# Fitting a nanobody to an acyl carrier protein

How does a binder cover an oily patch that has charged groups around it? The target here, an acyl carrier protein from unclassified Candidatus Epulonipiscium, presents a largely helical site where leucines and tyrosines lie among acidic, basic and other polar side chains. Burying nonpolar surface generally pays, but only if the shapes fit and polar groups keep suitable partners.

Target sequence, possibly one domain of the protein: MTFDKVKEIISNNLNIPISKIKLKSRLLHDFNADSLDLYQIVMNIEMDFDFEIDEKDIYKIKRVQDIVFIIDDKLSTDIDKKTENF

Starting nanobody: QVQLVETGGGLVQPGGSLRLSCAASGFRFIFSDMGWARQVPGKGLEWVSYINFWGEASYQDSVKGRFTISRDNAKSTVYLQMNSLKPEDTAVYYCATRYVDVATLSAEFSWGQGTQVTVSS

Modelled complex:
Amino acid sequence: MTFDKVKEIISNNLNIPISKIKLKSRLLHDFNADSLDLYQIVMNIEMDFDFEIDEKDIYKIKRVQDIVFIIDDKLSTDIDKKTENF
Amino acid sequence: QVQLVETGGGLVQPGGSLRLSCAASGFRFIFSDMGWARQVPGKGLEWVSYINFWGEASYQDSVKGRFTISRDNAKSTVYLQMNSLKPEDTAVYYCATRYVDVATLSAEFSWGQGTQVTVSS
Repeated sequence: MTFDKVKEIISNNLNIPISKIKLKSRLLHDFNADSLDLYQIVMNIEMDFDFEIDEKDIYKIKRVQDIVFIIDDKLSTDIDKKTENF
Repeated sequence: QVQLVETGGGLVQPGGSLRLSCAASGFRFIFSDMGWARQVPGKGLEWVSYINFWGEASYQDSVKGRFTISRDNAKSTVYLQMNSLKPEDTAVYYCATRYVDVATLSAEFSWGQGTQVTVSS
């Protein structure tokens, strides 16, 4: 689910076929993403998932899986908060 | 209201060292590529060093092994450590950025006001 959505965002922003996007793919070295590309990818992720990615996490992004991990960690934290408050 | 403010220039003897700093504001520094260019008296502007968003650095051949670019994303600052300085390094050094303009979603360029480096015996 998360990976499928992230693949779609990356494919659209970088004009890369979804079939070429793997969890271990490197944004710079495999896709030649520059800083504008990463900004647009991050912006689209923040809009689609309705949260803000911490800057400390942004500049650690090197592979597609790093993005997926950031999203899944946030989703897990939100579920835990709802359970605690309930 | 992008601003790049260079500091650390000055007069130094050949073989000496200087460290230039460039404080950046008005854009999201973590999405920027940063660099240094210099204007040698009577000549055009030439690039010196560049560090991309990912932290990967590049250098003009004439400064490799003597100059080191680095960035501190927490302080929105880029540095140029200049060692083994030569009279040929005498120039005005400009900080430069390729940043994202969030209003237009495009890459834009900006330059600082420059700092003078003079290498003279």

All structures and binding effects here are predicted by computer, not measured in a laboratory. Numbering runs sequentially along each chain rather than following an antibody scheme. Each trial alters the reference, meaning the best design so far, and is compared with it. Changed residues always belong to the binder and lie in its recognition loops, CDR1, CDR2 and CDR3.

## Trial 1: Leu105Tyr

Leu105, in CDR3, rests against target Tyr39. Leu105Tyr is predicted to be unfavorable for binding. The complex can no longer be modelled with confidence, so the new contacts are unknown. A rigid ring may fit here less well than leucine.

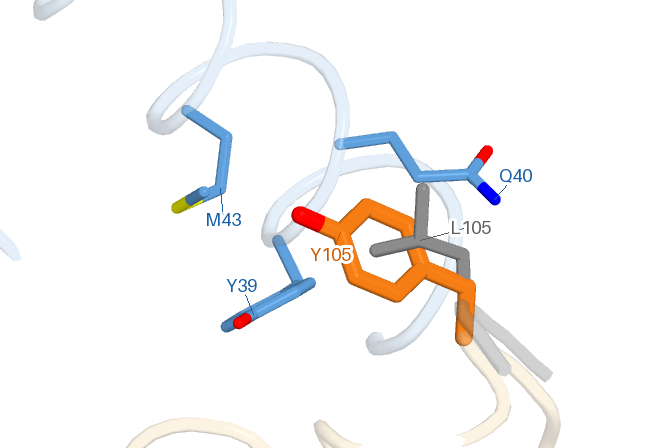
Leu105Tyr near target Tyr39, Gln40 and Met43, with the old side chain gray, the new one orange and target residues blue. Dashes in these pictures mark polar contacts in a single prediction; some don't hold up in repeat predictions, and the text doesn't count them.

## Trial 2: Glu56Arg

Glu56, in CDR2, hydrogen-bonds to target His29. The predicted effect of Glu56Arg is that binding gets weaker. No reliable placement emerges. Arginine reverses the charge and cannot accept a hydrogen bond as a carboxylate does, which may cost the link to the histidine.

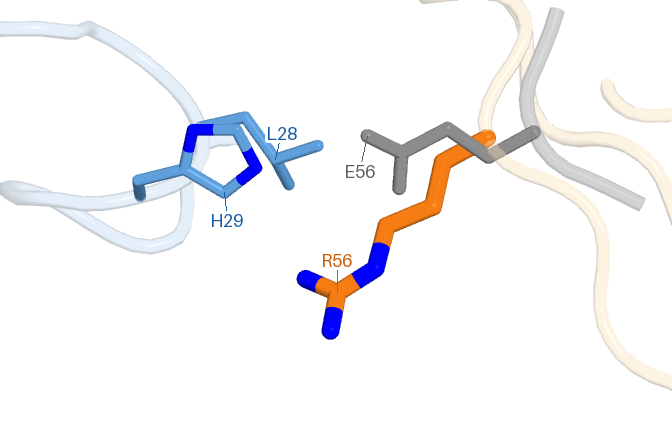
Glu56Arg beside target Leu28 and His29.

## Trial 3: Phe31Ile/Trp54Phe

Phe31, in CDR1, lies among target Leu38, Tyr39, Val42 and Ile58, and its backbone hydrogen-bonds to target Ser35. Trp54, in CDR2, meets target Leu27, Leu28, Leu38 and Lys62 and hydrogen-bonds to the Ala33 backbone.

The binder with Phe31Ile/Trp54Phe is predicted to underperform the reference. Its position on the target is uncertain. Both side chains shrink, but their effects cannot be separated.

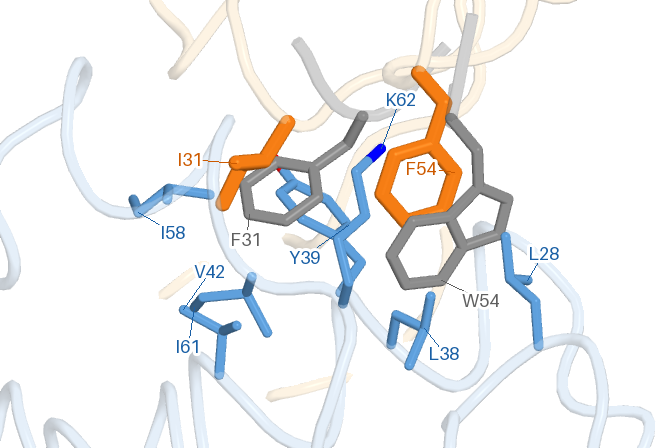
Phe31Ile/Trp54Phe with target Leu28, Leu38, Tyr39, Val42, Ile58 and Lys62.

## Trial 4: Phe53Trp

Phe53, in CDR2, touches target Ser35 and Leu38. Introducing Phe53Trp raises the predicted affinity, and this variant becomes the reference.

Tryptophan keeps those partners, adds target Leu28 and Asp34, and hydrogen-bonds to the target's Ala33 backbone. Binder Trp54 also reaches target Arg26 and His29, although Phe31 loses its bond to target Ser35. The indole probably suits this half-polar spot because it combines a broad face with an NH donor.

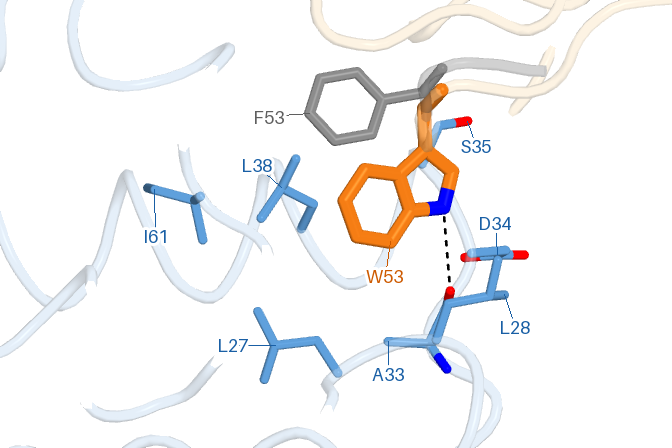
Phe53Trp among target Leu28, Ala33, Asp34, Ser35 and Leu38.

## Trial 5: Phe31Leu/Ser106Asp

Phe31 sits in its hydrophobic cluster, while Ser106, in CDR3, only grazes target Leu36. According to the model, Phe31Leu/Ser106Asp probably lowers affinity sharply. The binding geometry becomes uncertain. Losing the ring or placing a charge beside a leucine could each be responsible.

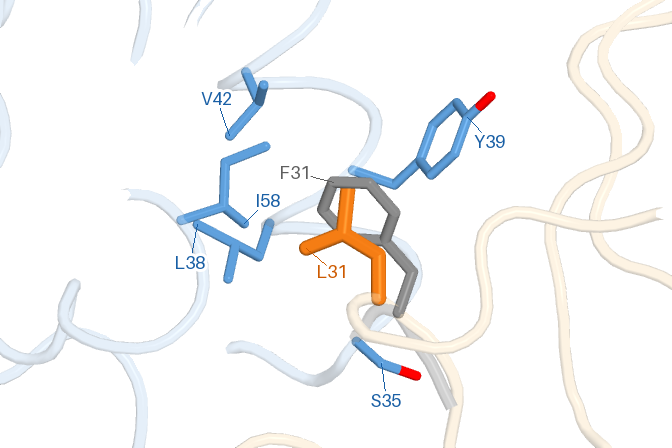
The Phe31Leu change with target Ser35, Leu38, Tyr39, Val42 and Ile58.

## Trial 6: Arg98Trp

Arg98, in CDR3, forms a salt bridge with target Asp34 and a hydrogen bond to target Ser35. Modelled with the target, the Arg98Trp variant appears to be a much weaker binder.

Tryptophan merely brushes target Ser35, though binder Phe31 regains its bond to that serine. Lost polar contacts may contribute, as may the difficulty of housing a bulky ring at the base of the loop.

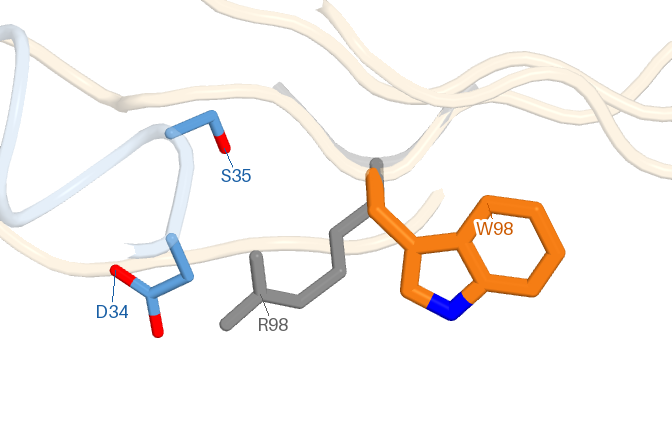
Arg98Trp beside target Asp34 and Ser35.

## Trial 7: Ser106Thr

Ser106 makes only glancing contact with target Leu36. Ser106Thr is predicted to be neutral for binding, and the reference stays. Threonine touches the leucine just as lightly, so its extra methyl group seems to bury little.

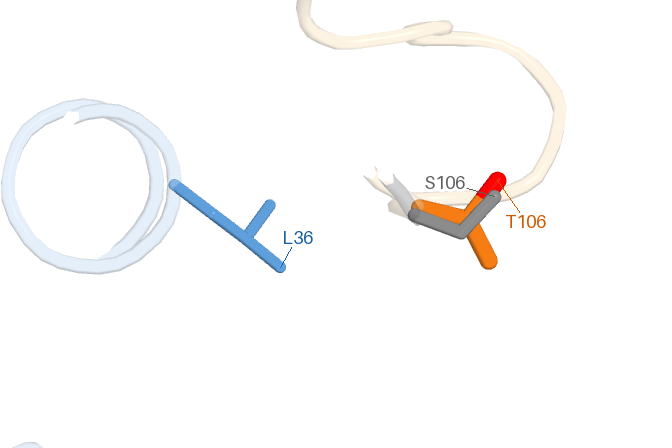
Ser106Thr near target Leu36.

## Trial 8: Ala107Leu

Ala107, in CDR3, scarcely reaches target Leu36. The predicted effect of Ala107Leu is that binding gets stronger, and the change is carried forward.

The longer side chain settles against target Leu36, plausibly shielding it from water, and binder Phe31 recovers its bond to target Ser35. Binder Arg98 loses both its salt bridge and its hydrogen bond, so these are apparently dispensable in this setting.

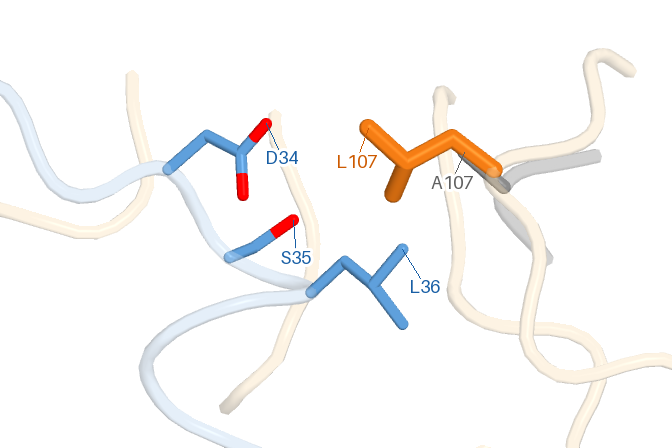
Ala107Leu with target Asp34, Ser35 and Leu36.

## Trial 9: Glu56Ser

Glu56 still hydrogen-bonds to target His29. The binder with Glu56Ser is expected to bind less well than the reference. Serine only skims target Leu28 and His29, and is probably too short to keep the bond.

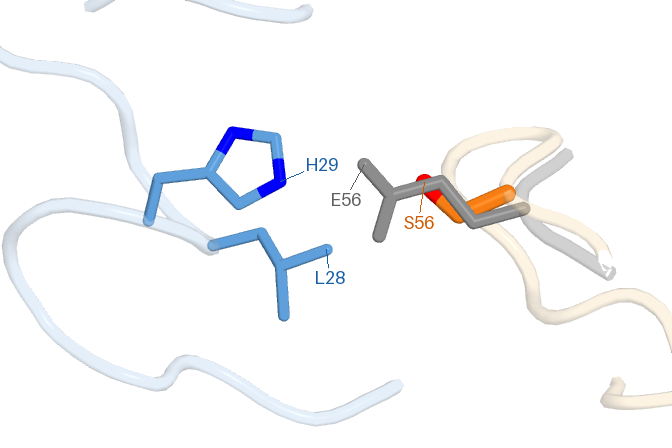
Glu56Ser near target Leu28 and His29.

## Trial 10: Glu56Thr

The same partner of target His29 now becomes threonine. Introducing Glu56Thr lowers the predicted affinity. Threonine makes no lasting contact with the target. Taken with arginine and serine, this suggests that the position needs both glutamate's reach and its carboxylate.

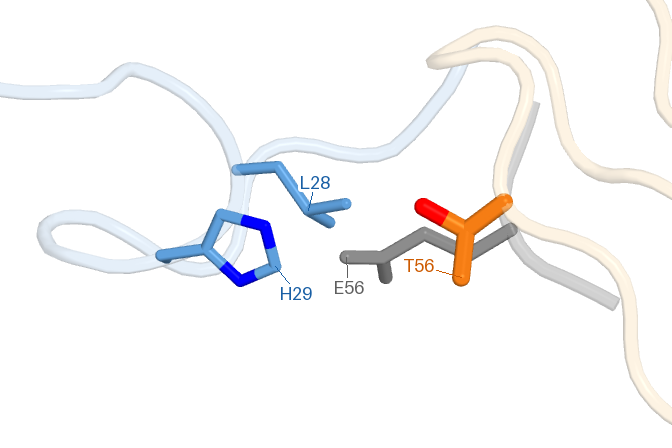
Glu56Thr near target Leu28 and His29.

## Trial 11: Arg98Lys/Val102Lys

Arg98 now only brushes target Ser35, while Val102, also in CDR3, leans on target Tyr39. In the model, Arg98Lys/Val102Lys probably reduces affinity.

Lys98 finds no stable partner, and Lys102 hardly meets the tyrosine. A flexible, charged chain may cover the ring less well than valine, but either change could cause the decline.

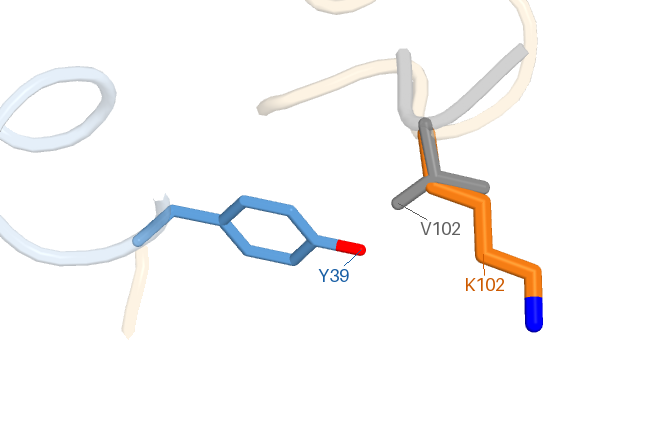
The Val102Lys change beside target Tyr39.

## Trial 12: Ile30Val

Ile30, in CDR1, lies against target Glu55, Ile58 and Tyr59. The modelled Ile30Val variant is seemingly a stronger binder and becomes the reference.

Valine retains these contacts and adds a hydrogen bond from its backbone to target Tyr59. Removing one carbon may let the loop sit closer.

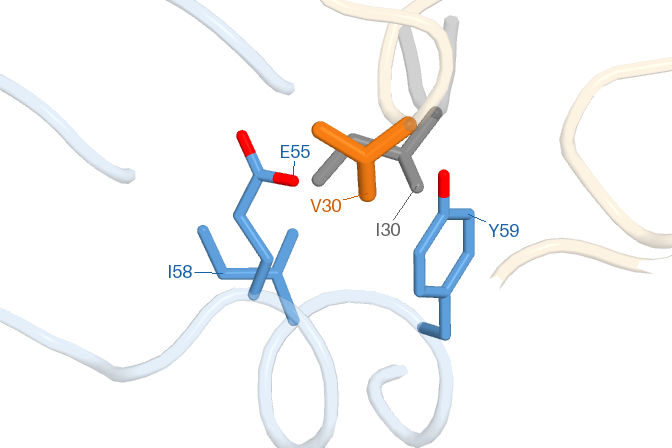
Ile30Val against target Glu55, Ile58 and Tyr59.

## Trial 13: Phe31Leu

Phe31 contacts target Leu38, Tyr39, Val42 and Ile58, with its backbone bonded to Ser35. Phe31Leu, this time alone, is predicted to be strongly unfavorable for binding. The model gives no dependable arrangement. Leucine is hydrophobic too, so the flat shape of phenylalanine probably matters.

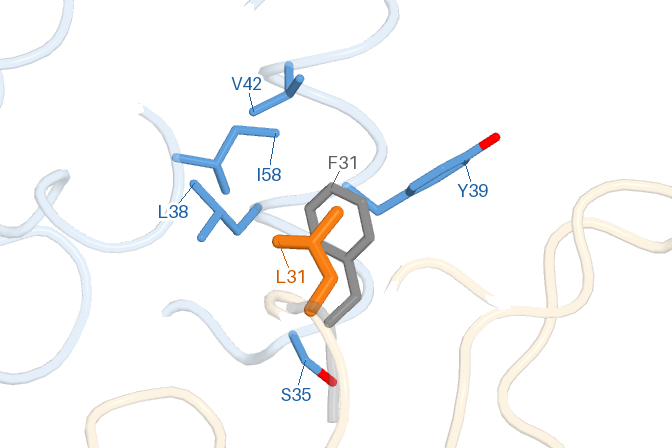
Phe31Leu among target Ser35, Leu38, Tyr39, Val42 and Ile58.

## Trial 14: Val100Phe

Val100, in CDR3, nestles against target Leu36 and Tyr39. The expected effect of Val100Phe is that binding gets much weaker. The binder cannot be placed reliably, perhaps because a space that suits valine has no room for a ring.

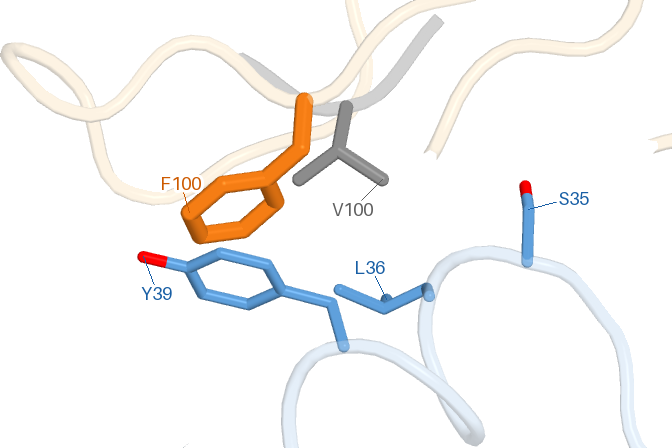
Val100Phe with target Ser35, Leu36 and Tyr39.

## Trial 15: Leu105Trp

Leu105 still rests on target Tyr39. The binder with Leu105Trp is computed to fall short of the reference. Tryptophan keeps that contact and adds target Gln40, so the contacts do not explain the loss. As with tyrosine, aromatic bulk may be a poor fit.

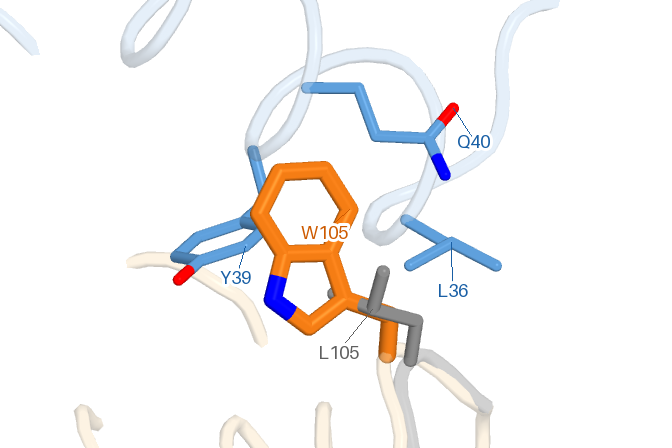
Leu105Trp near target Leu36, Tyr39 and Gln40.

## Trial 16: Phe31Trp

Phe31, surrounded by target Leu38, Tyr39, Val42 and Ile58, now takes a larger ring. Introducing Phe31Trp greatly lowers the predicted affinity.

Trp31 keeps the same partners and the backbone bond to target Ser35, but the surroundings shift. Binder Val100 gains target Ser35, and binder Trp53 gains target Ile61 while losing Leu28 and Ala33, hydrogen bond included. The extra bulk may push Trp53 out of its seat.

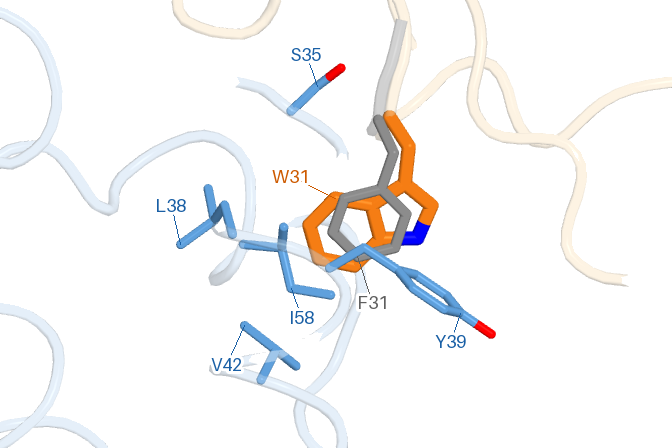
Phe31Trp among target Ser35, Leu38, Tyr39, Val42 and Ile58.

## Trial 17: Phe29Met/Trp54Ala

Phe29, in CDR1, lightly touches target Tyr59. Trp54 spreads over target Arg26, Leu27, Leu28, His29 and Lys62, with a backbone hydrogen bond to the last. According to the model, Phe29Met/Trp54Ala probably boosts affinity, and both changes are kept.

Met29 has no persistent target contact, and Ala54 only grazes target Leu28 and Lys62. However, binder Trp53 now reaches target Leu27, and Glu56 lies more closely against target His29. Removing a large ring may let its neighbors settle, though neither change can be credited alone.

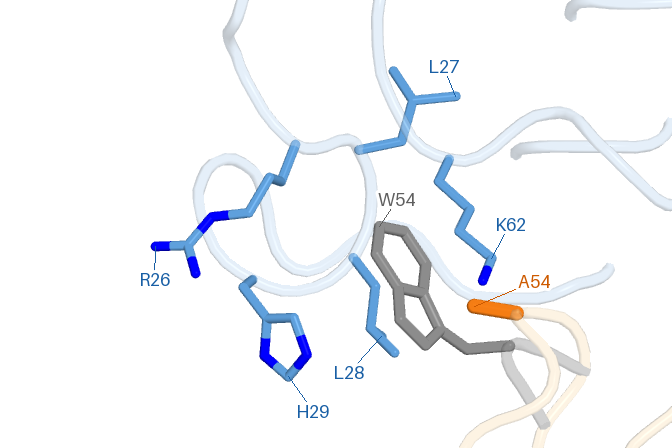
The Trp54Ala change with target Arg26, Leu27, Leu28, His29 and Lys62.

## Trial 18: Phe31Thr

Phe31 retains its hydrophobic partners and its backbone bond to target Ser35. In modelling, the Phe31Thr variant looks like a far weaker binder. Its placement is uncertain. Small, polar threonine probably leaves the cluster unfilled, consistent with a site closely matched to phenylalanine.

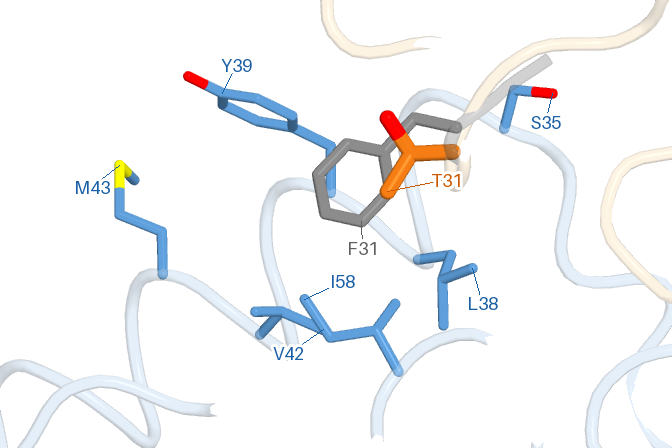
Phe31Thr with target Ser35, Leu38, Tyr39, Val42, Met43 and Ile58.

## What this target wants

The best design carries Phe29Met/Ile30Val/Phe53Trp/Trp54Ala/Ala107Leu. It is predicted to bind far better than the starting nanobody, with a confidently modelled interface.

Final sequence: QVQLVETGGGLVQPGGSLRLSCAASGFRMVFSDMGWARQVPGKGLEWVSYINWAGEASYQDSVKGRFTISRDNAKSTVYLQMNSLKPEDTAVYYCATRYVDVATLSLEFSWGQGTQVTVSS

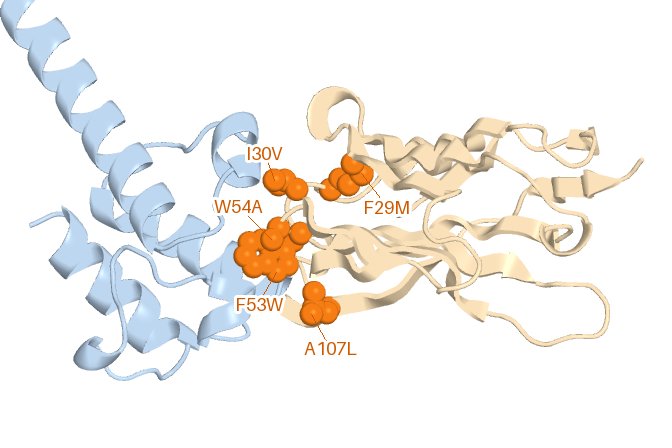
The final complex, with the target pale blue, the binder pale orange and side chains that differ from the start as orange spheres.

The predictions favor a closely fitted hydrophobic center. Binder position 31 prefers phenylalanine against target Leu38, Tyr39, Val42 and Ile58. Position 53 prefers tryptophan, which covers target Leu27, Leu28 and Leu38 while bonding to the Ala33 backbone; a small residue at 54 is compatible with this. Aliphatic side chains serve elsewhere: Val30 against target Ile58 and Tyr59, and Val100, Val102, Leu105 and Leu107 across target Leu36 and Tyr39.

Around this center, the predictions favor keeping binder Glu56 paired with target His29. Binder Arg28 forms a salt bridge with target Glu55, and framework Asn73 touches target Tyr59, though neither was varied.

The predictions argue against smaller or larger replacements for binder Phe31, shortening or reversing the charge of Glu56, and placing aromatic rings at 98, 100 or 105. In these models, extra bulk helps only where the target appears to have room for it.